# Nanobody mutants against an Acinetobacter DUF5329 domain-containing protein

Target sequence: MKKIYFFFTLALICISASSFAKKMEDDEFHRYLKQNNELGQQYHNDLSVAIVTGDRQAIPNKICAIYKISLEQAKIAKENKHLKNSHQAETLATENINNLEAILTPHQKPITKYCQVTKRTNTD

Starting nanobody (VHH): QVQLQESGGGLVQAGSSLRLACAATGSTDGFSPEGWYRQAPGKQRGMVAIIRAGGSTEYADSVKGRFTISRDNAKNTVYLQMNSLKPEDTATYYCHARISFKFFGRPSRVDYWGQGTQVTVSS

Co-folded model of the target and the binder:
Amino acid sequence: MKKIYFFFTLALICISASSFAKKMEDDEFHRYLKQNNELGQQYHNDLSVAIVTGDRQAIPNKICAIYKISLEQAKIAKENKHLKNSHQAETLATENINNLEAILTPHQKPITKYCQVTKRTNTD
Amino acid sequence: QVQLQESGGGLVQAGSSLRLACAATGSTDGFSPEGWYRQAPGKQRGMVAIIRAGGSTEYADSVKGRFTISRDNAKNTVYLQMNSLKPEDTATYYCHARISFKFFGRPSRVDYWGQGTQVTVSS
């Protein structure tokens, strides 16, 4: 039956999409944002120290650590738009990423190549 | 350690030209020299020329039309071409690099200075 065929096809797409969707309860999202903010502040401080001291290994490590947690926060915030602070969390994450790109502009190297982050491919 | 290495200074006669170079070493990823400042004895350090990431430039009024700042991104080096030098241009010239960033709502600024190169212009 053609209707059953289309239903199974939609179920496969939903399963693939749900592996990237992280729906959270309000308390869980608040704890995530608090933990992510504290970790991000530590990475920010570490980066400032690495820059001042010229620590060639720490600089890329901290730039890419900030990038990774900012990408994750933007994704989680977009998946949880119903929660109180989701808009602010997404804005902060996007601002972080824009500031990282601005840092790399003189070297004409996008953050994705600098951190060697591979975009996840949809399995549609 | 990040280091800014200036070169090209010296003693020249008025009307001569010099070319200063500033190369960044030690931490070149995401950071580059962006400007030149100078300080004469008994004076405060003052801006001479800035080149921004997008290539726009800014000059002190006293050097406009005589000095040109440029960047070679492949060498992570900034140059200052100084033409029609005057005794008033005598100073120690410092290379400057600045990084400003803001993460998780917290701004930071880190400044680097070279050791300086002496330019002396005699009458």

## The site

The site on this Acinetobacter protein was mostly helical. One helix presented Gly40, Gln41, His44, Asn45, Ser48, Ile51 and Val52, and another Asn96, Asn99, Leu100 and Ile103, with Ile59, Ile63, Ile66 and Ile69 adding hydrophobic surface. The starting binder engaged it mainly through CDR3, with some contact from CDR1 and the N-terminus. Residues are numbered sequentially along each chain, not by an antibody scheme.

All structures and binding effects described here were computed, and none was measured. Each mutant was made from, and compared with, the current lead, meaning the best design up to that point.

## CDR3 and the neighboring loops

Glycine in place of the binder's Phe101 lowered predicted affinity. The ring had lain against the target's His44, Ser48, Ile51 and Ile103, bridging two helices. The mutant could not be placed with confidence, but glycine presumably left that space empty and loosened the loop.

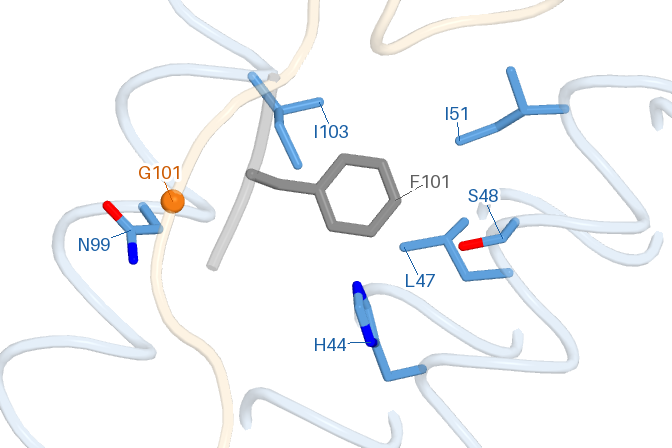
Glycine in place of Phe101 near the target's His44, Ser48, Ile51 and Ile103, with the old side chain gray, the new residue orange and target residues blue. Throughout, dashed lines are the polar contacts of just the one model drawn; the description keeps to bonds found in a majority of the models.

Leucine in place of Ala53, in the binder's CDR2, was predicted to be neutral. The alanine had made no consistent contact with the target, and the mutant's pose was too uncertain to show whether leucine did. The starting design remained the current lead.

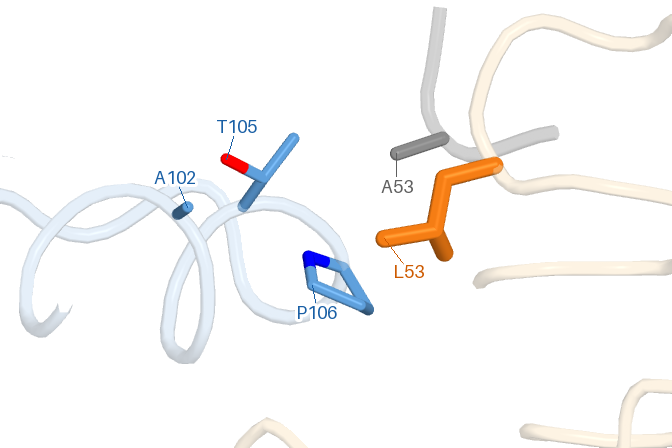
Leucine in place of Ala53, with the target's Ala102, Thr105 and Pro106.

With methionine in place of Phe101 and asparagine in place of Arg106, the nanobody was a poorer predicted binder. Arg106 had only grazed the target's His44, whereas Phe101 was well packed. A flexible methionine may have substituted badly for the flat ring, though the mutations were not separated and no reliable pose emerged.

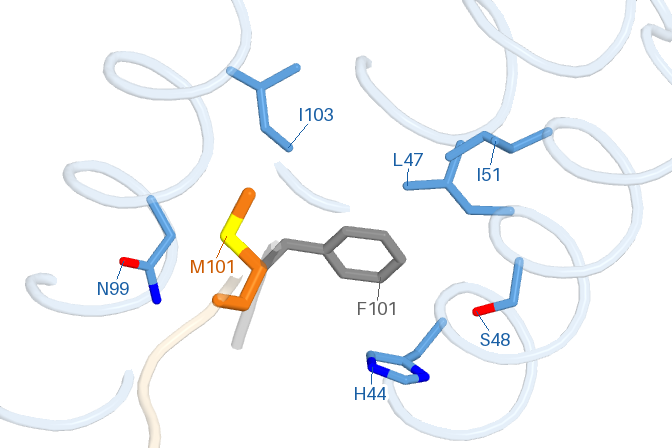
Methionine in place of Phe101, laid onto the earlier design's pose, with the target's His44, Ser48, Ile51 and Ile103.

Aspartate in place of the binder's Gly30, together with leucine in place of its Ile99, was computed to be unfavorable. Gly30 had brushed the target's Ile103 and His107, and Ile99 had rested on the target's Ile51. A charge near hydrophobic surface or the altered branching could have been responsible; the uncertain pose did not distinguish them.

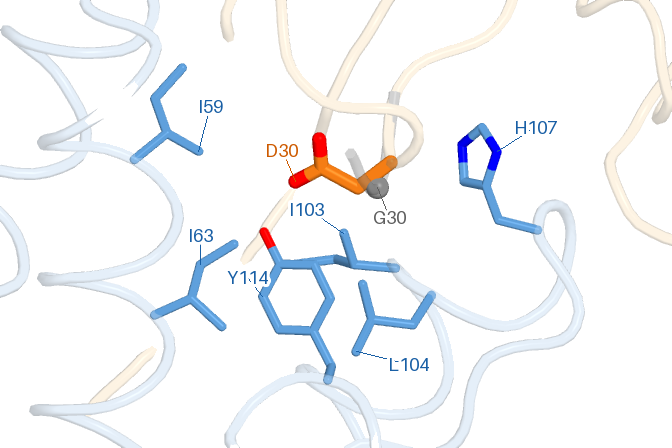
Aspartate in place of Gly30, with the target's Ile59, Ile103, Leu104 and His107.

## The CDR3 tip and its flanks

Leucine in place of the binder's Phe103 and phenylalanine in place of its Tyr112 raised predicted affinity, and this mutant became the current lead. Leu103 kept the ring's contacts with the target's His44, Ile66, Asn96 and Leu100, but not those with Asn99 and Ile103. Phe112 still lay on the target's Ile51 and Val52, without the hydroxyl that had hydrogen-bonded to their backbone. These losses did not explain the gain, although leucine may have fitted between the helices more easily.

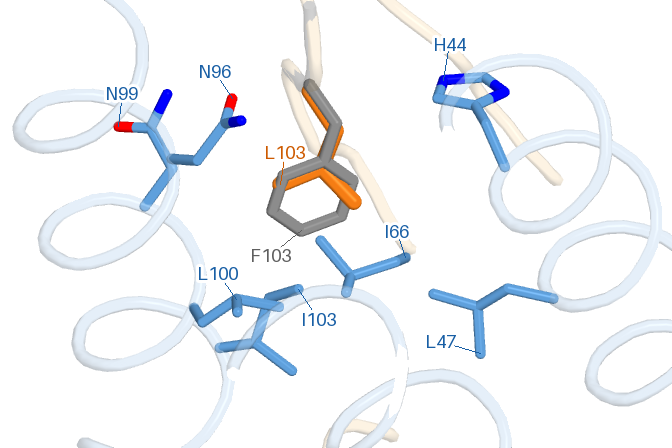
Leucine in place of Phe103, with the target's His44, Ile66, Asn96 and Leu100.

Isoleucine in place of the binder's Thr28, combined with tyrosine in place of its Phe104, left predicted affinity about the same. Thr28 had skimmed the target's His107, whereas Ile28 reached Ile59. Tyr104 kept the target's Gly40 and Asn96, exchanged Ile66 and Ile69 for Asn37 and Leu92, and lost a backbone hydrogen bond to Gln41. The binder's Arg106 gained hydrogen bonds to His44 and Asn45, but gains and losses apparently balanced, and neither mutation was kept.

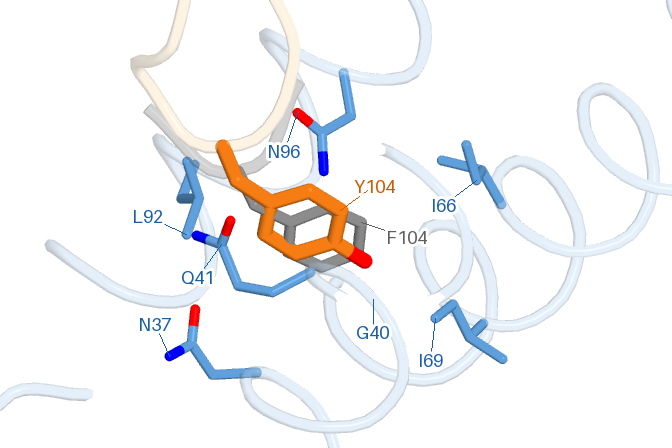
Tyrosine in place of Phe104, with the target's Asn37, Gly40, Ile66, Ile69, Leu92 and Asn96.

Leucine in place of the binder's Phe31, again with tyrosine in place of Phe104, was predicted to be neutral. Neither residue at position 31 held a steady contact. Tyr104 once more leaned toward the target's Asn37 and Leu92, this time retaining Ile69 and the bond to Gln41. The extra hydroxyl seemed tolerated without being useful, and the current lead stood.

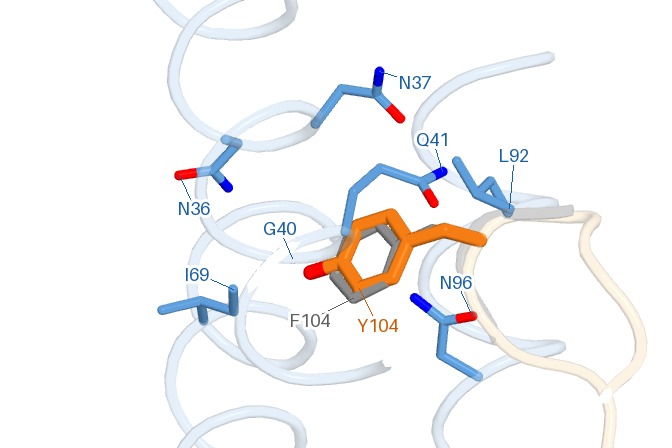
Tyrosine in place of Phe104, with the target's Asn37, Gly40, Gln41, Ile69, Leu92 and Asn96.

## CDR1 and the His44 helix

Valine in place of Thr28 and threonine in place of Gly30, both in CDR1, gave a better predicted binder and were carried forward. Val28 settled against the target's Ile59. Thr30 lost the glycine's backbone hydrogen bond to His107 and only lightly touched the target's Ile103, while the binder's Arg106 engaged His44 and Asn45. Similar Ile59 and Arg106 contacts had appeared in a neutral mutant, so they were an incomplete explanation; replacing glycine may also have steadied the loop.

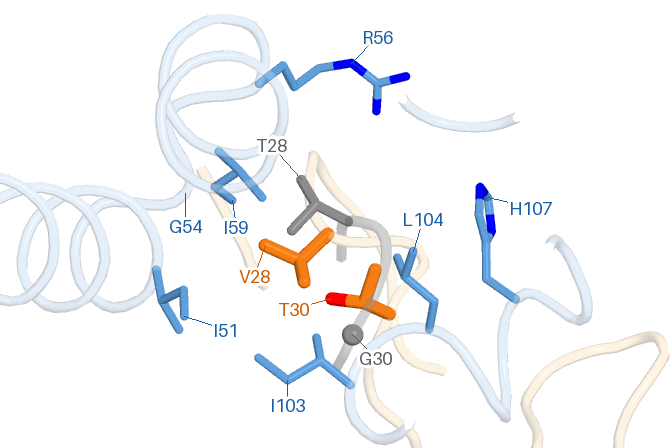
Valine in place of Thr28 and threonine in place of Gly30, with the target's Ile59, Ile103 and His107.

A mutant with tyrosine in place of both Phe104 and Arg106 was expected to be a weaker binder. Tyr104 gained the target's Asn37 but lost Ile66 and the backbone bond to Gln41. Tyr106 packed against and hydrogen-bonded to Gln41, giving up the arginine's bonds to His44 and Asn45. Since Tyr104 had been tolerated in other pairings, losing the long, hydrogen-donating arginine was the likelier cause.

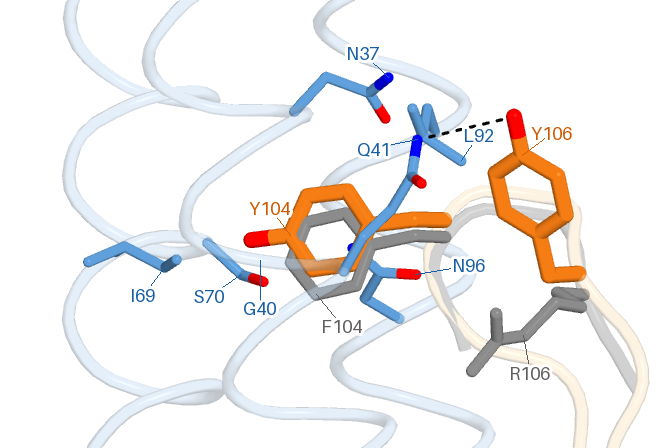
Tyrosine in place of Phe104 and Arg106, with the target's Asn37, Gly40, Gln41, Ile69 and Asn96.

Asparagine in place of the binder's Ser27 and alanine in place of its Ser108 made no appreciable difference to predicted affinity and were not kept. Position 27 stayed at the fringe of the target's Arg56. Ala108 lost the serine's hydrogen bond to Ser48 and made only glancing contact with it and His44, suggesting that this bond contributed little.

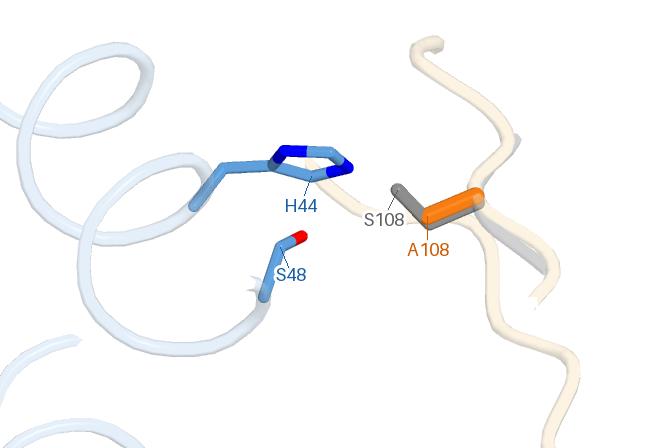
Alanine in place of Ser108, with the target's His44 and Ser48.

Aspartate in place of the binder's Val28 and isoleucine in place of its Asp29 were computed to be favorable, and the mutant took over as the current lead. Asp28 left the target's Ile59 to hydrogen-bond with Gln108 and Tyr114, and its backbone paired with that of Thr105. Where Asp29 had barely reached His107, Ile29 packed against the target's Ile51 and Ile103. The binder's Thr30 also gained a backbone bond to that Ile103. Despite some packing lost elsewhere, the pair appeared to sort CDR1 sensibly, with the carboxylate among polar partners and the hydrocarbon among isoleucines.

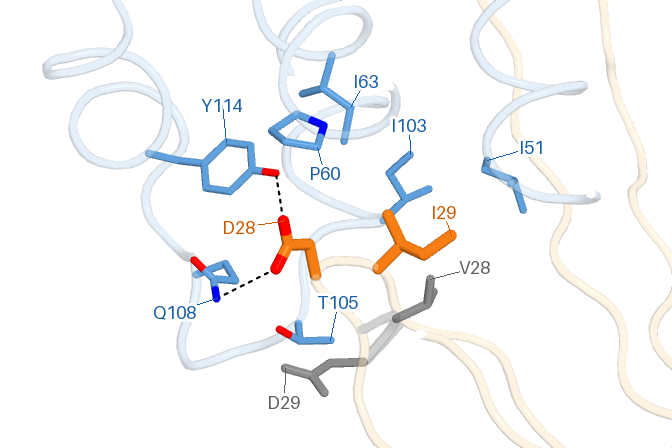
Aspartate in place of Val28 and isoleucine in place of Asp29, with the old binder laid onto the new pose and the target's Ile51, Ile103, Thr105, Gln108 and Tyr114.

Predicted affinity was much lower with threonine in place of the binder's Ile29 and tryptophan in place of its Arg106. Ile29 had lain on the target's Ile51 and Ile103, and Arg106 had bonded to Gln41 and leaned on His44. No dependable pose was found, but the mutations plausibly mismatched both patches, putting a hydroxyl on hydrophobic surface and a bulky ring on polar surface.

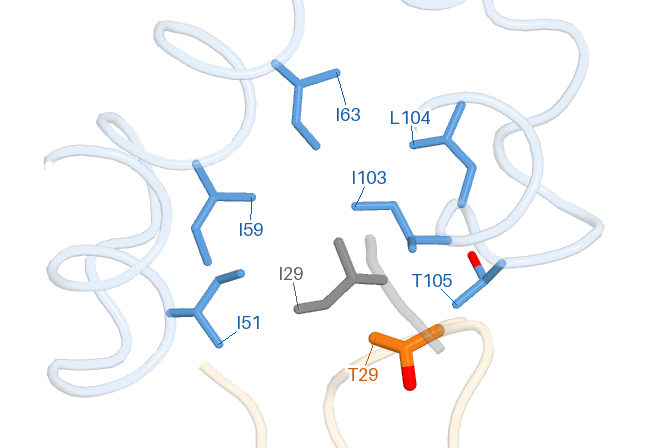
Threonine in place of Ile29, laid onto the earlier design's pose, with the target's Ile51, Ile59, Ile63 and Ile103.

Isoleucine in place of both Phe104 and Arg106 was predicted to be strongly deleterious. The binder's Phe104 had spread over the target's Asn37, Gly40, Ile69 and Asn96, where the absence of a side chain at Gly40 probably suited a flat ring. Isoleucine could offer neither that face nor the arginine's hydrogen bond to Gln41, though the pose was unresolved and the effects were not separated.

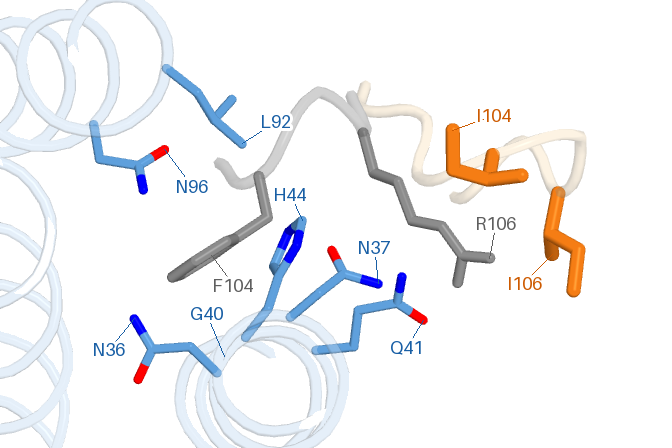
Isoleucine in place of Phe104 and Arg106, laid onto the earlier design's pose, with the target's Asn37, Gly40, Gln41, His44 and Asn96.

Tryptophan in place of the binder's Gly105 and histidine in place of its Ser108 produced a far poorer predicted binder. Trp105 pressed on the target's Leu92, which glycine had hardly touched, and His108 kept the serine's bond to Ser48 while adding one to His44. The binder's Leu103 lost its backbone bond to His44, but the contacts did not account for so large a drop. The turn may have needed glycine, or the larger residues may have crowded it.

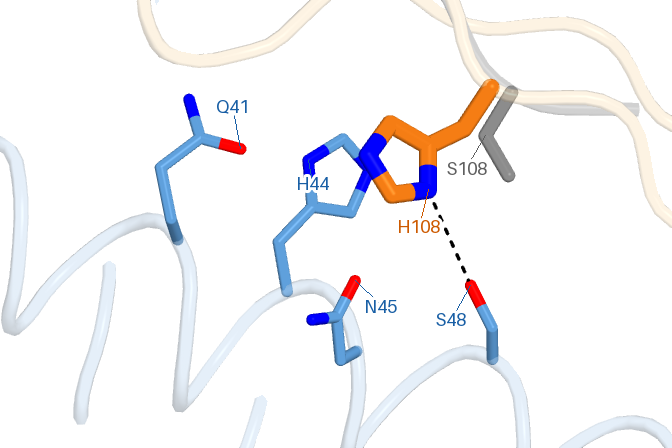
Histidine in place of Ser108, with the target's Gln41, His44, Asn45 and Ser48.

## Around the target's Ile51

Valine in place of the binder's Phe112 was predicted to be beneficial and was carried forward. The ring had packed on the target's Ile51, which valine scarcely reached. Instead, the binder's Phe31 came onto Ile51, and its framework Gln3 hydrogen-bonded to the Ile51 backbone and met Gly54. The smaller side chain apparently let its neighbors move closer.

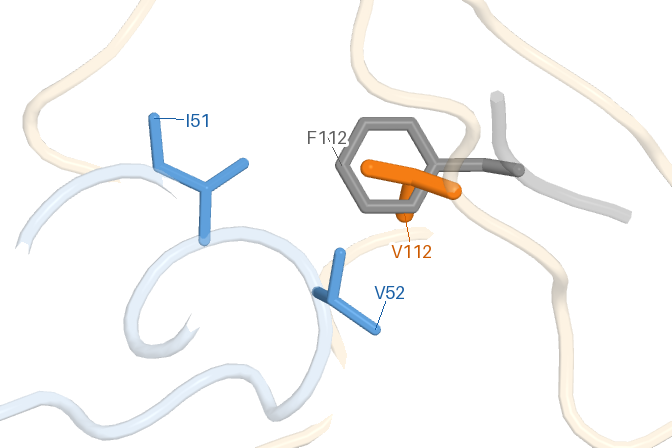
Valine in place of Phe112, with the target's Ile51 and Val52.

The mutant with leucine in place of Ile29 and tryptophan in place of Phe101 was expected to be a weaker binder. Leu29 kept the target's Ile51, Ile59 and Ile103 but lost Ile63. Trp101 still lay on His44 and Ile51, exchanged Leu47 for Ser48, and hydrogen-bonded to His44. The binder's Gln3 lost its contacts and its Phe104 left Asn37, as though the larger ring had shifted the nanobody.

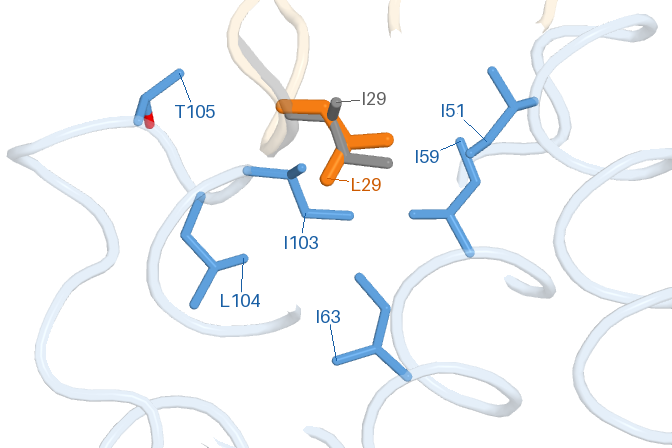
Leucine in place of Ile29 in the double mutant, with the target's Ile51, Ile59, Ile63 and Ile103.

On its own, leucine in place of Ile29 was predicted to be neutral and was not kept. It again lost the target's Ile63, while the binder's Ile99 gained Ile51 and its Phe101 gained the target's Ile103. Either aliphatic isomer seemed to serve, which pointed to Trp101 as the liability in the preceding mutant.

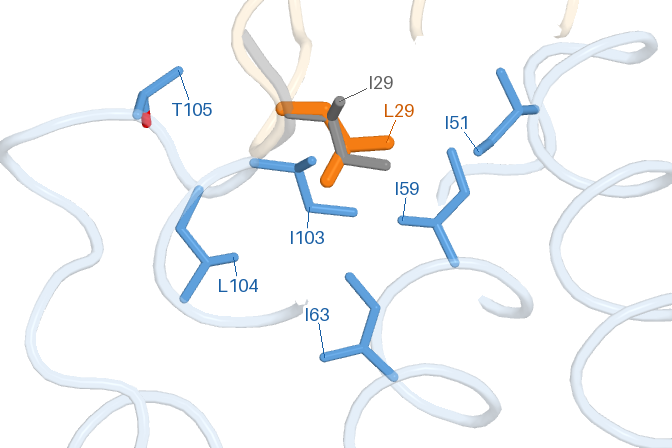
Leucine in place of Ile29 alone, with the target's Ile51, Ile59, Ile63 and Ile103.

## The resulting interface

The best design overall carried Asp28, Ile29, Thr30, Leu103 and Val112. It was a far better predicted binder than the starting nanobody, and its interface was modelled with confidence.

Final sequence: QVQLQESGGGLVQAGSSLRLACAATGSDITFSPEGWYRQAPGKQRGMVAIIRAGGSTEYADSVKGRFTISRDNAKNTVYLQMNSLKPEDTATYYCHARISFKLFGRPSRVDVWGQGTQVTVSS

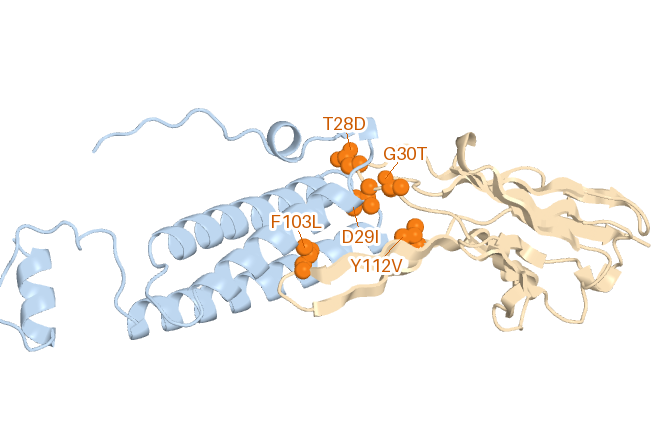
The whole final complex, with the target pale blue, the binder pale orange and the side chains that differ from the start as orange spheres.

## What the target wanted from a binder

In CDR3, the predictions favored phenylalanine at 101 against the target's His44, Leu47 and Ile51, leucine at 103 by Ile66 and Leu100, and an aromatic ring at 104 over Gly40. They also favored keeping Arg106 beside the polar Gln41, His44 and Asn45, and a small valine at 112 to leave room around Ile51. In CDR1, they favored aspartate at 28 facing the target's Gln108 and Tyr114, isoleucine or leucine at 29 in the isoleucine cluster, and threonine at 30, whose backbone paired with the target's Ile103. Apart from Val112, the adopted mutations arrived in pairs, so their individual contributions remained uncertain.

The predictions argued against shrinking or enlarging Phe101. With the caveat that these changes were tested only in pairs, they also disfavored replacing Arg106, a polar residue at 29 once that position faced the isoleucines, and bulk at 105 and 108. Matching each patch in size and polarity appeared to matter more than adding contacts.